# Designing a minibinder for a bS18 acetyltransferase

The target is [ribosomal protein bS18]-alanine N-acetyltransferase from a Nitrosomonadales bacterium.

Target sequence: MGDIEKIASIEANCHISPWTKKNFLDSMSSENTFQVLKNDELIIGYYVASFAADECELLNITIKRDSQGKGFGKIALDHLINYCLKRETLNLFLEVRSSNKNAILLYENKGFNEVGIRPNYYKTSNGKEDAILMALSL

Starting binder: MNVEIESVEEFLESMVEKGEGSLEEVFEELLALMREFPEEEPEYQKIAVELYRAYVEARERFRALLQ

Structure prediction before any mutation:
């Protein structure tokens, strides 16, 4: 009961866009994993994935700017793939900006295939761009 | 290079057990990292709620240890 009020207070103090109560309650009922990556005890990134039935969706991999280009994104993705295998997940899905060629190459090198496109899904500074939906069969 | 990956719950809980320290600082660091990359906007609210949930649970555990 008090957790929603405490989180709303944190949002106000952290200048975060307000959430609806429904969005918060829906997230509380999700089967998600939030994993933090550290290098030499320093936070360098995280990933978040959502599980439903025999499928997993990678919601986000984020690596600190100063830590990018060092293979940490691949390490995070490998960790998620192993986590999925331990849960006997059948398919791992993700969505990626069509302009993000480095991430697309990483996913293709891990065995992901393009399975769809969501037109104008992501905002850009001057408009919108497509999301490429990719999947890995496990 | 010594890369470790652990759940945010385990990570924040370990900050509680280290006797203080900077649970709020670590939370703010993760939150700032999330806000630095706006290309994740469609899922931002879901991700932020998960971080907040873990933070609130860790802080409640910390307060319980002080009692």
């Amino acid at each position: 009961m008090g957790d929603i009020e405490k989180i709303a207070s944190i949002e106000a103090n952290c200048h975060i866009s307000p959430w609806t109560k429904k969005n918060f309650l829906d997230s509380m009922s999700s089967e998600n994993t939030f994993q933090v990556l550290k290098n030499d005890e320093l936070i360098i990134g995280y990933y978040v994935a959502s599980f439903a039935a025999d499928e997993c969706e990678l919601l986000n991999i984020t690596i600190k700017r100063d830590s990018q280009g060092k293979g940490f994104g691949k390490i995070a993705l490998d960790h998620l793939i192993n986590y999925c295998l331990k849960r006997e997940t059948l398919n791992l899905f993700l969505e990626v900006r069509s302009s993000n060629k480095n991430a697309i190459l990483l996913y293709e090198n891990k065995g992901f295939n393009e399975v769809g496109i969501r037109p104008n899904y992501y905002k850009t500074s001057n408009g919108k761009e497509d999301a490429i939906l990719m999947a890995l069969s496990l | 290079m010594n890369v470790e990956i652990e759940s945010v719950e385990e990570f924040l809980e370990s900050m509680v057990e280290k006797g203080e320290g900077s649970l709020e600082e670590v939370f703010e660091e993760l939150l700032a990292l999330m806000r630095e990359f706006p290309e994740e906007e469609p899922e931002y609210q879901k991700i932020a709620v998960e971080l907040y949930r873990a933070y609130v649970e860790a802080r409640e555990r910390f307060r319980a240890l002080l009692q």

Every structure and binding verdict here comes from computation, and none from measurement.

## The helices and the N-terminal tail

The first design is p.Tyr52Glu in the binder's third helix, where tyrosine rests against target Ile10 and Glu11. In this model, it appears to leave the binder worse at binding the target. Glu52 loses that packing and sits near target Glu11, so the likely cost is trading an aromatic surface for charge repulsion. The starting binder remains the parent sequence, the best so far on which each design is built.

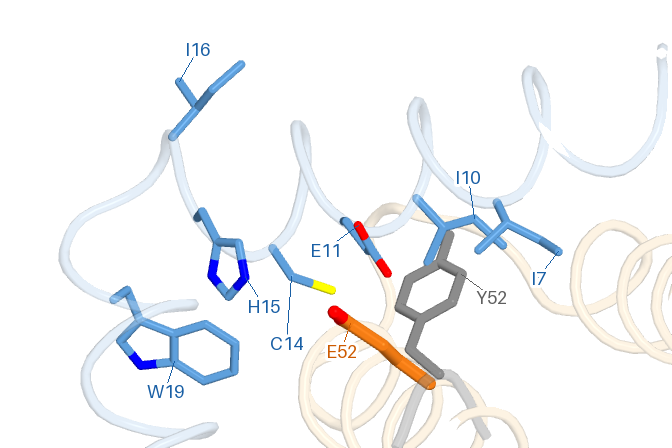
p.Tyr52Glu near target Ile10 and Glu11, with the old side chain gray, the new one orange and target residues blue. Dashes in these pictures mark polar contacts in a single prediction; a bond that most other predictions lack is treated as absent in the text.

Next come p.Glu29Val, p.Glu39Tyr and p.Gln45Asn. Binder Glu29 touches target Ile43 and forms a salt bridge with Lys64, binder Glu39 has no stable partner, and binder Gln45 lies against target Trp19. Incorporating all three is predicted to reduce affinity. The binder shifts, and its Asn45 meets target Glu11, Ile16 and the Ser17 backbone, while Val29 and Tyr39 hold nothing. The lost salt bridge may contribute.

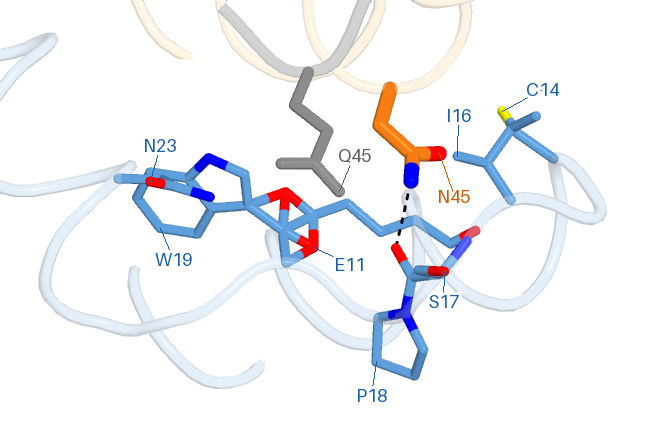
p.Gln45Asn with target Glu11, Ile16, Ser17 and Trp19.

Another design pairs p.Leu30His with p.Glu50Arg. The leucine sits on target Val36 and Ile43, and the glutamate hydrogen-bonds to target Asn32. The computed verdict is strongly detrimental. No reliable binding arrangement emerges, so there are no new contacts to interpret. A polar ring on a hydrophobic patch is a plausible problem, but the arginine could also be responsible.

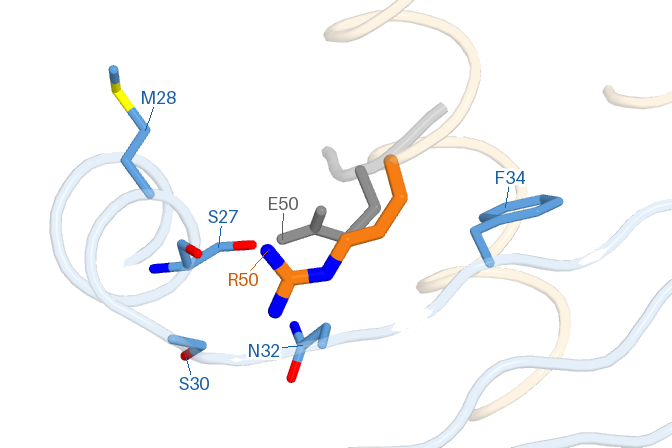
p.Glu50Arg, overlaid on the parent's pose, near target Asn32 and Phe34.

Then come p.Met1Lys, p.Val3Phe and p.Ile47Val. Binder Met1 touches target Phe72; binder Val3 touches target Asn39, Phe72 and Ile75; and binder Ile47 spans target Phe34, Tyr46, Val48 and Asn60. The modelled binder appears worse at binding. Its Phe3 reaches more of the target, but Lys1 only grazes target Asp40 and Val47 keeps only target Asn60. Hydrophobic contact lost at those two positions may outweigh whatever the ring adds.

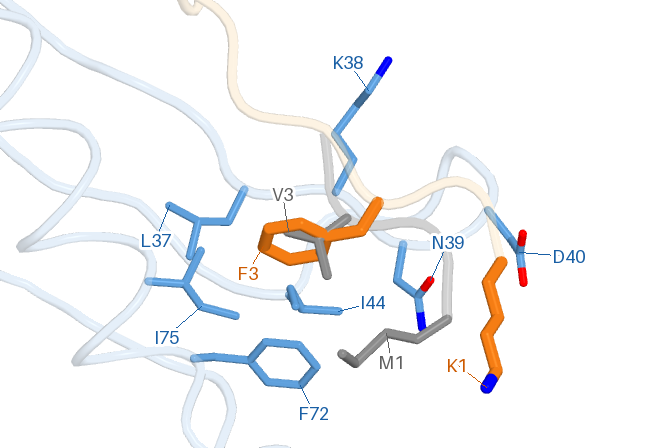
p.Val3Phe and p.Met1Lys with target Leu37, Asp40, Phe72 and Ile75.

## The strand and the neighbouring hydrophobic patch

With p.Leu30Met and p.Glu39Phe, the binder replaces the leucine on target Val36 and Ile43 and a loop glutamate with no lasting contact. The pair is expected to lower affinity. Binder Met30 keeps only target Ile43, and binder Phe39 just brushes target Asn60. The pose moves and the salt bridge to target Lys64 breaks. Flexible methionine may seat the helix less well than branched leucine, though it is not tested alone.

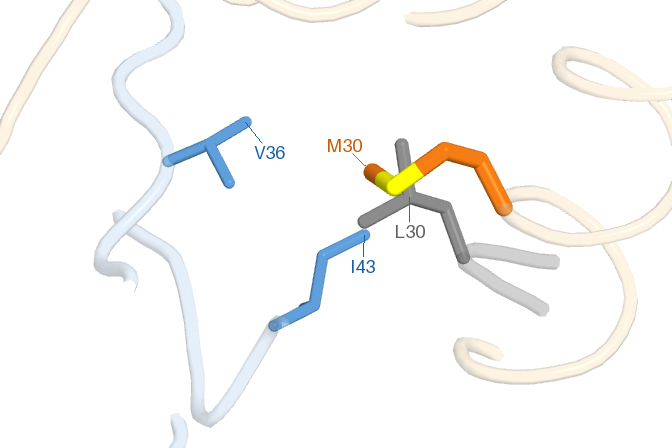
p.Leu30Met beside target Val36 and Ile43.

The next design carries p.Glu6Val, p.Gln45Arg and p.Ile47Val. Binder Glu6 pairs its backbone with target Val36 and its charge with Lys38. Binder Gln45 touches target Trp19, and binder Ile47 covers the patch around target Val48. The predicted verdict is inconsequential, so the parent sequence stays. Binder Val6 keeps the backbone pairing and leans on target Lys38, Arg45 stays on target Trp19, and Val47 loses target Phe34. Each change could be neutral, or their effects could cancel.

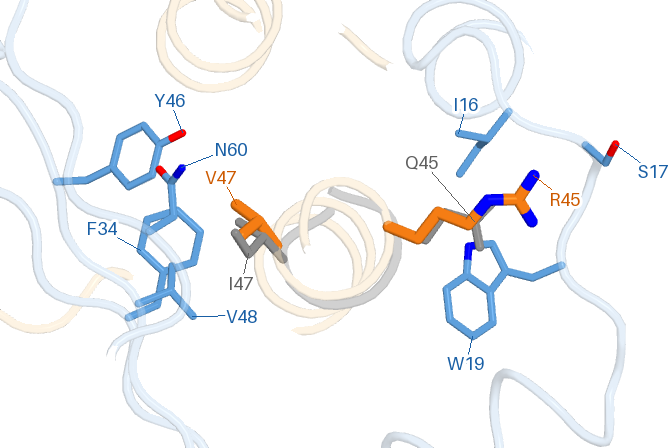
p.Ile47Val and p.Gln45Arg with target Trp19, Phe34, Tyr46, Val48 and Asn60.

Now take p.Ile5Ala with p.Leu30Phe. The isoleucine reaches from the binder's strand to target Gln35, Leu37, Ile75 and His79, while the leucine covers target Val36 and Ile43. In this model, the pair leaves the binder much worse at binding. Binder Ala5 retains only target His79, Phe30 keeps both partners, and the pose shifts. Alanine probably underfills its site, although the bulkier ring could also displace the second helix.

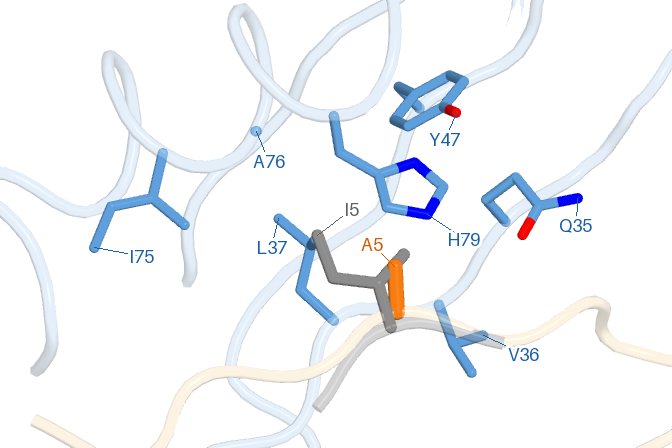
p.Ile5Ala with target Gln35, Leu37, Ile75 and His79.

Next are p.Val8Ala, p.Glu9Phe and p.Leu33Gly. Binder Val8 packs against target Phe34 and Val36, binder Glu9 skims target Phe34, and binder Leu33 lies across target Gly45, Tyr46, Thr62 and Lys64. Incorporating these is predicted to reduce affinity sharply. Binder Ala8 keeps its backbone bond to target Phe34 but loses Val36, and neither Phe9 nor Gly33 makes a stable contact. Lost packing is a likely cause, and glycine also tends to destabilize helices.

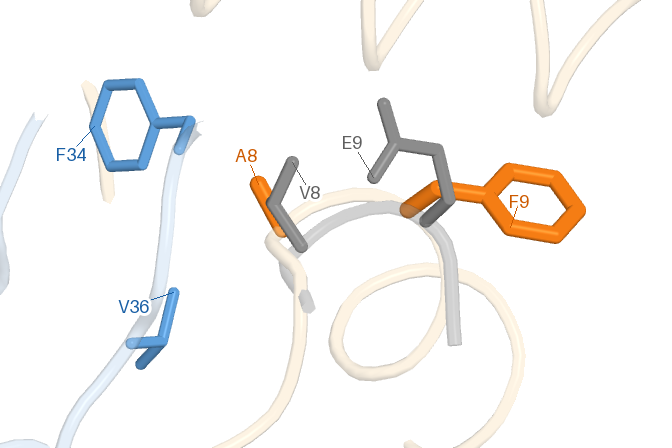
p.Val8Ala and p.Glu9Phe beside target Phe34 and Val36.

Another design combines p.Phe11Glu and p.Gln45Tyr. The phenylalanine covers target Val36, Lys38 and Ile43, and the glutamine touches target Trp19. The computed verdict is heavily detrimental. The binder moves, neither new side chain engages the target, and binder Val8 and Leu30 lose packing too. Putting a charge into this hydrophobic cluster plausibly disrupts it, though the tyrosine may share the blame.

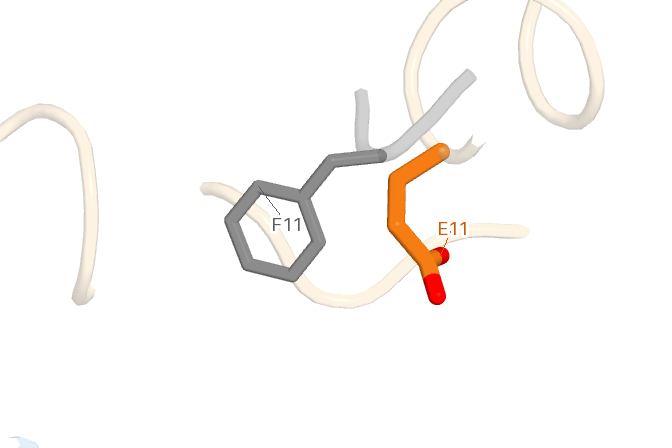
p.Phe11Glu, with the old binder overlaid on the new pose and no target residue near enough to draw.

## Charged positions and the third helix

Three glutamates change in p.Glu29Asp, p.Glu41Leu and p.Glu50Gln. The first touches target Ile43 and Lys64, the second has no steady partner, and the third hydrogen-bonds to target Asn32. The modelled result appears worse at binding. Binder Asp29 hardly reaches target Ile43 and loses the salt bridge, Leu41 stays unengaged, and Gln50 gives up its hydrogen bond to rest on target Phe34. Aspartate keeps the charge but may be too short to use it.

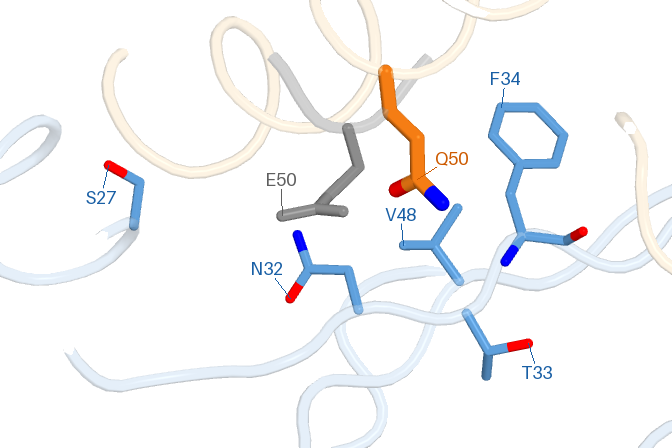
p.Glu50Gln with target Asn32 and Phe34.

Here p.Glu6Val returns alone, replacing the glutamate that pairs with the target's Val36 backbone and Lys38 side chain. It is predicted to boost affinity, and this design becomes the parent sequence. Binder Val6 preserves the backbone pairing and packs against target Lys38, while binder Lys18 gains a salt bridge to target Glu41. Valine's preference for strands may be worth more than the exposed ion pair it replaces. In hindsight, p.Gln45Arg and p.Ile47Val together probably masked this benefit.

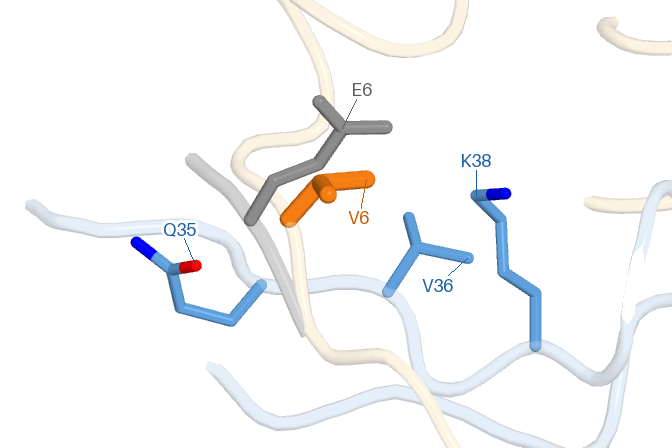
p.Glu6Val with target Gln35, Val36 and Lys38.

On that background come p.Phe11Leu, p.Phe27His and p.Glu43Gln. Binder Phe11 covers target Val36, Lys38 and Ile43, and binder Phe27 has no stable contact in this parent. Binder Glu43 touches target Leu59, near the like charges of Glu57 and Glu95. The predicted verdict is essentially neutral, and the parent stays. In a shifted pose, binder Leu11 keeps only target Val36, His27 grazes target Cys14, and Gln43 hydrogen-bonds to the target's Leu59 backbone. Relief from repulsion may offset reduced packing.

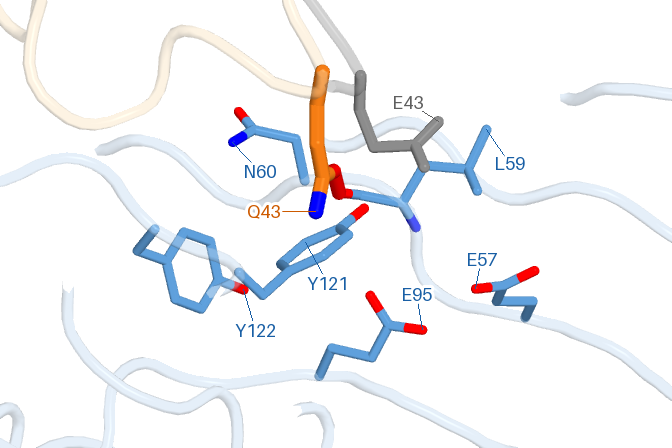
p.Glu43Gln with target Glu57, Leu59 and Glu95.

The single substitution p.Glu60Ser changes a third-helix residue with no steady target contact. In this model, it appears to weaken binding. Serine makes no stable contact either, and although binder Leu30 loses target Val36, the contacts offer no clear explanation. Serine's lower helix propensity is one possibility.

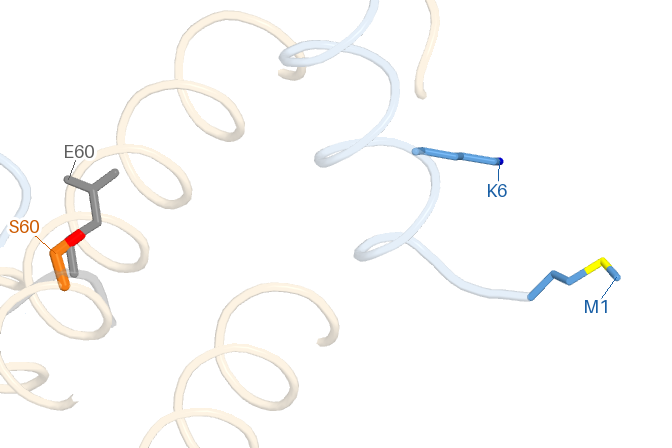
p.Glu60Ser with target Met1 and Lys6.

In p.Ile47Ala, the residue replaced touches target Val48 and Asn60 in the current parent. Incorporating it is expected to reduce affinity. Binder Ala47 reaches only target Val48, which suggests that this position needs hydrophobic bulk. That fits the reduced contact in both earlier designs with valine here.

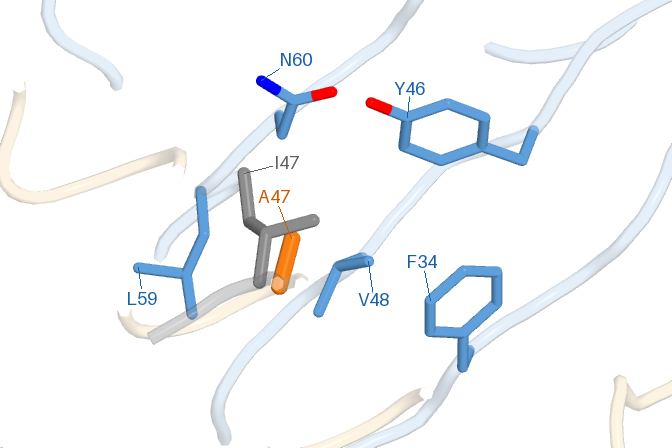
p.Ile47Ala with target Phe34, Val48 and Asn60.

## The second helix and the N-terminal strand

Next, p.Leu30Arg alone replaces the leucine on target Val36 and Ile43. The computed verdict is severely detrimental, and the binder has no trustworthy placement. A long, charged side chain probably cannot be accommodated on this nonpolar patch. Designs containing histidine, methionine or phenylalanine here also fall behind, suggesting that shape matters too, although each carries another substitution.

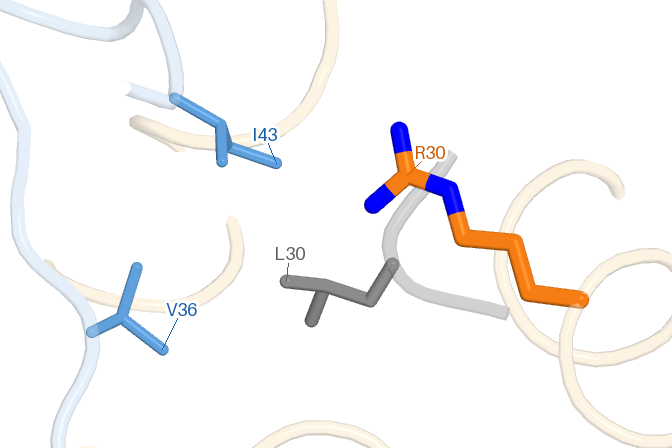
p.Leu30Arg, overlaid on the parent's pose, beside target Val36 and Ile43.

Then come p.Val3Tyr, p.Met34Val and p.Pro38Val. Binder Val3 touches target Leu37, Ile44 and Phe72, binder Met34 touches target Tyr46, and binder Pro38 has no lasting partner. In this model, the trio appears to improve binding, and all three enter the parent sequence. Binder Tyr3 lies on target Phe72 and Ile75, Val34 keeps target Tyr46, and Val38 skims target Tyr46 and Asn60. Binder Phe37 also settles against target Thr62, Lys64 and Arg65. Aromatic packing or a reseated helix end could explain the gain, but no substitution is isolated.

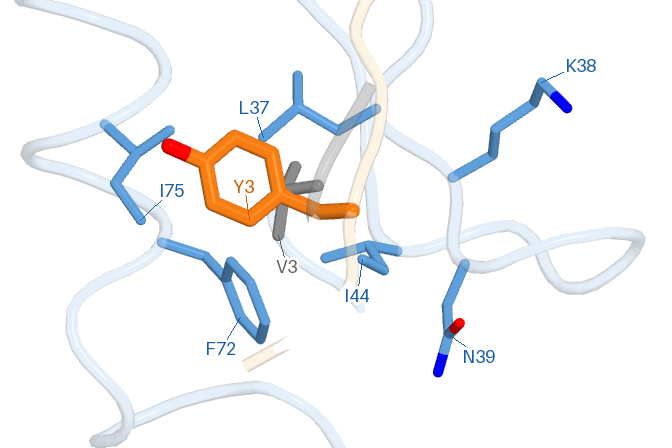
p.Val3Tyr with target Leu37, Ile44, Phe72 and Ile75.

Another design brings p.Val6Ala, p.Val8Phe and p.Glu36Arg. The valines pair with the target's strand, the first packing against target Lys38 and the second against Phe34 and Val36. The glutamate forms a salt bridge with target Arg65. Together they are predicted to cut affinity substantially. The backbone bonds survive a shift in pose and binder Phe8 keeps its partners, but Ala6 loses its packing and Arg36 finds no partner. Weaker strand preference, crowding and charge reversal could all contribute.

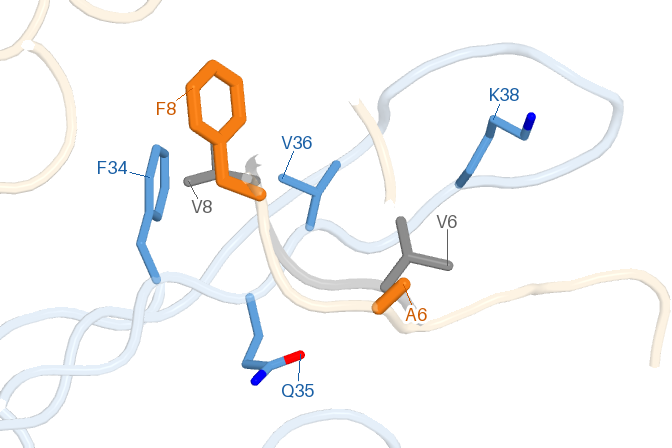
p.Val6Ala and p.Val8Phe with target Phe34, Val36 and Lys38.

Now consider p.Ser7Pro with p.Phe37Asn. The serine has a backbone hydrogen bond to target Gln35, and the phenylalanine rests on target Thr62, Lys64 and Arg65. The predicted verdict is beneficial, and both are kept. Binder Pro7 packs against target Gln35, while binder Asn37 touches target Thr62 and gains a backbone hydrogen bond to Asn60. The salt bridge to target Arg65 disappears. Proline may stiffen the strand-to-helix junction, and asparagine may suit this polar edge, but their effects cannot be separated.

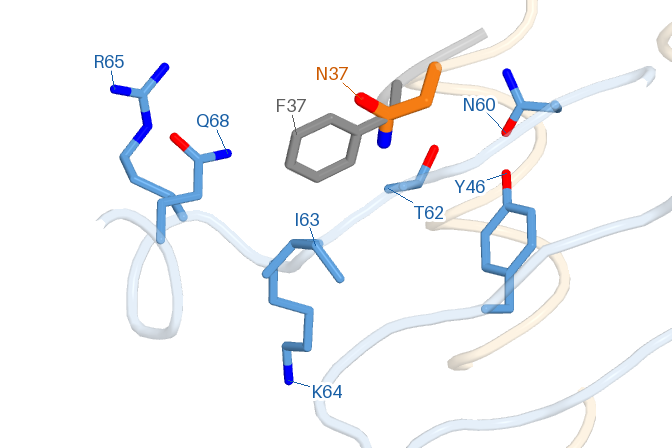
p.Phe37Asn with target Asn60, Thr62, Lys64 and Arg65.

## The resulting interface

The best design overall carries p.Val3Tyr, p.Glu6Val, p.Ser7Pro, p.Met34Val, p.Phe37Asn and p.Pro38Val. It is predicted to bind far better than the starting binder, with a confidently modelled interface.

Final binder: MNYEIVPVEEFLESMVEKGEGSLEEVFEELLALVRENVEEEPEYQKIAVELYRAYVEARERFRALLQ

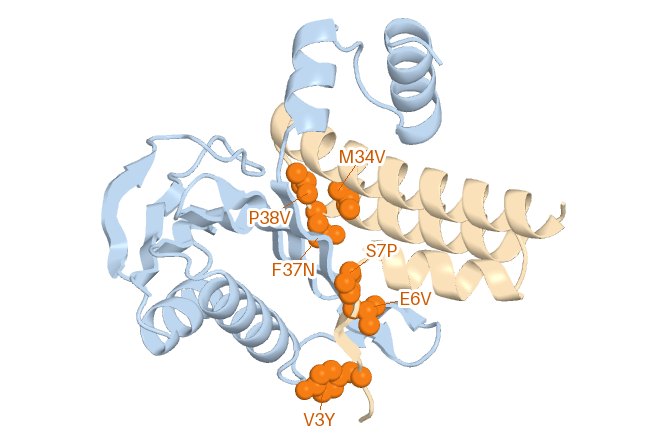
The final complex, with the target pale blue, the binder pale orange and the side chains that differ from the start as orange spheres.

The predictions favor a short binder strand whose backbone, at positions 4, 6 and 8, pairs with target Lys38, Val36 and Phe34. Valine at binder position 6 is the one improvement shown in isolation. Alongside it, binder Ile5 supplies bulk against target Leu37 and His79, and Met1 and Tyr3 cover target Phe72.

They also favor hydrophobic cover for target Val36 and Ile43, from binder Val8, Phe11 and especially Leu30, with Leu33 on target Tyr46. The third helix does best with isoleucine at 47 against target Val48 and tyrosine at 52 against target Ile10. At the polar edges, the favored design keeps a full-length glutamate at binder position 29 for target Lys64 and has asparagine at 37 beside target Asn60, though support for both comes from combined substitutions.

The predictions argue against charge at binder position 30 and probably 11, an acid at 52 near target Glu11, and shrinking the side chain at 47 or, less certainly, at 5, 8 and 33. They also favor keeping binder Glu60, so even a residue without a steady target contact should not be assumed free to change.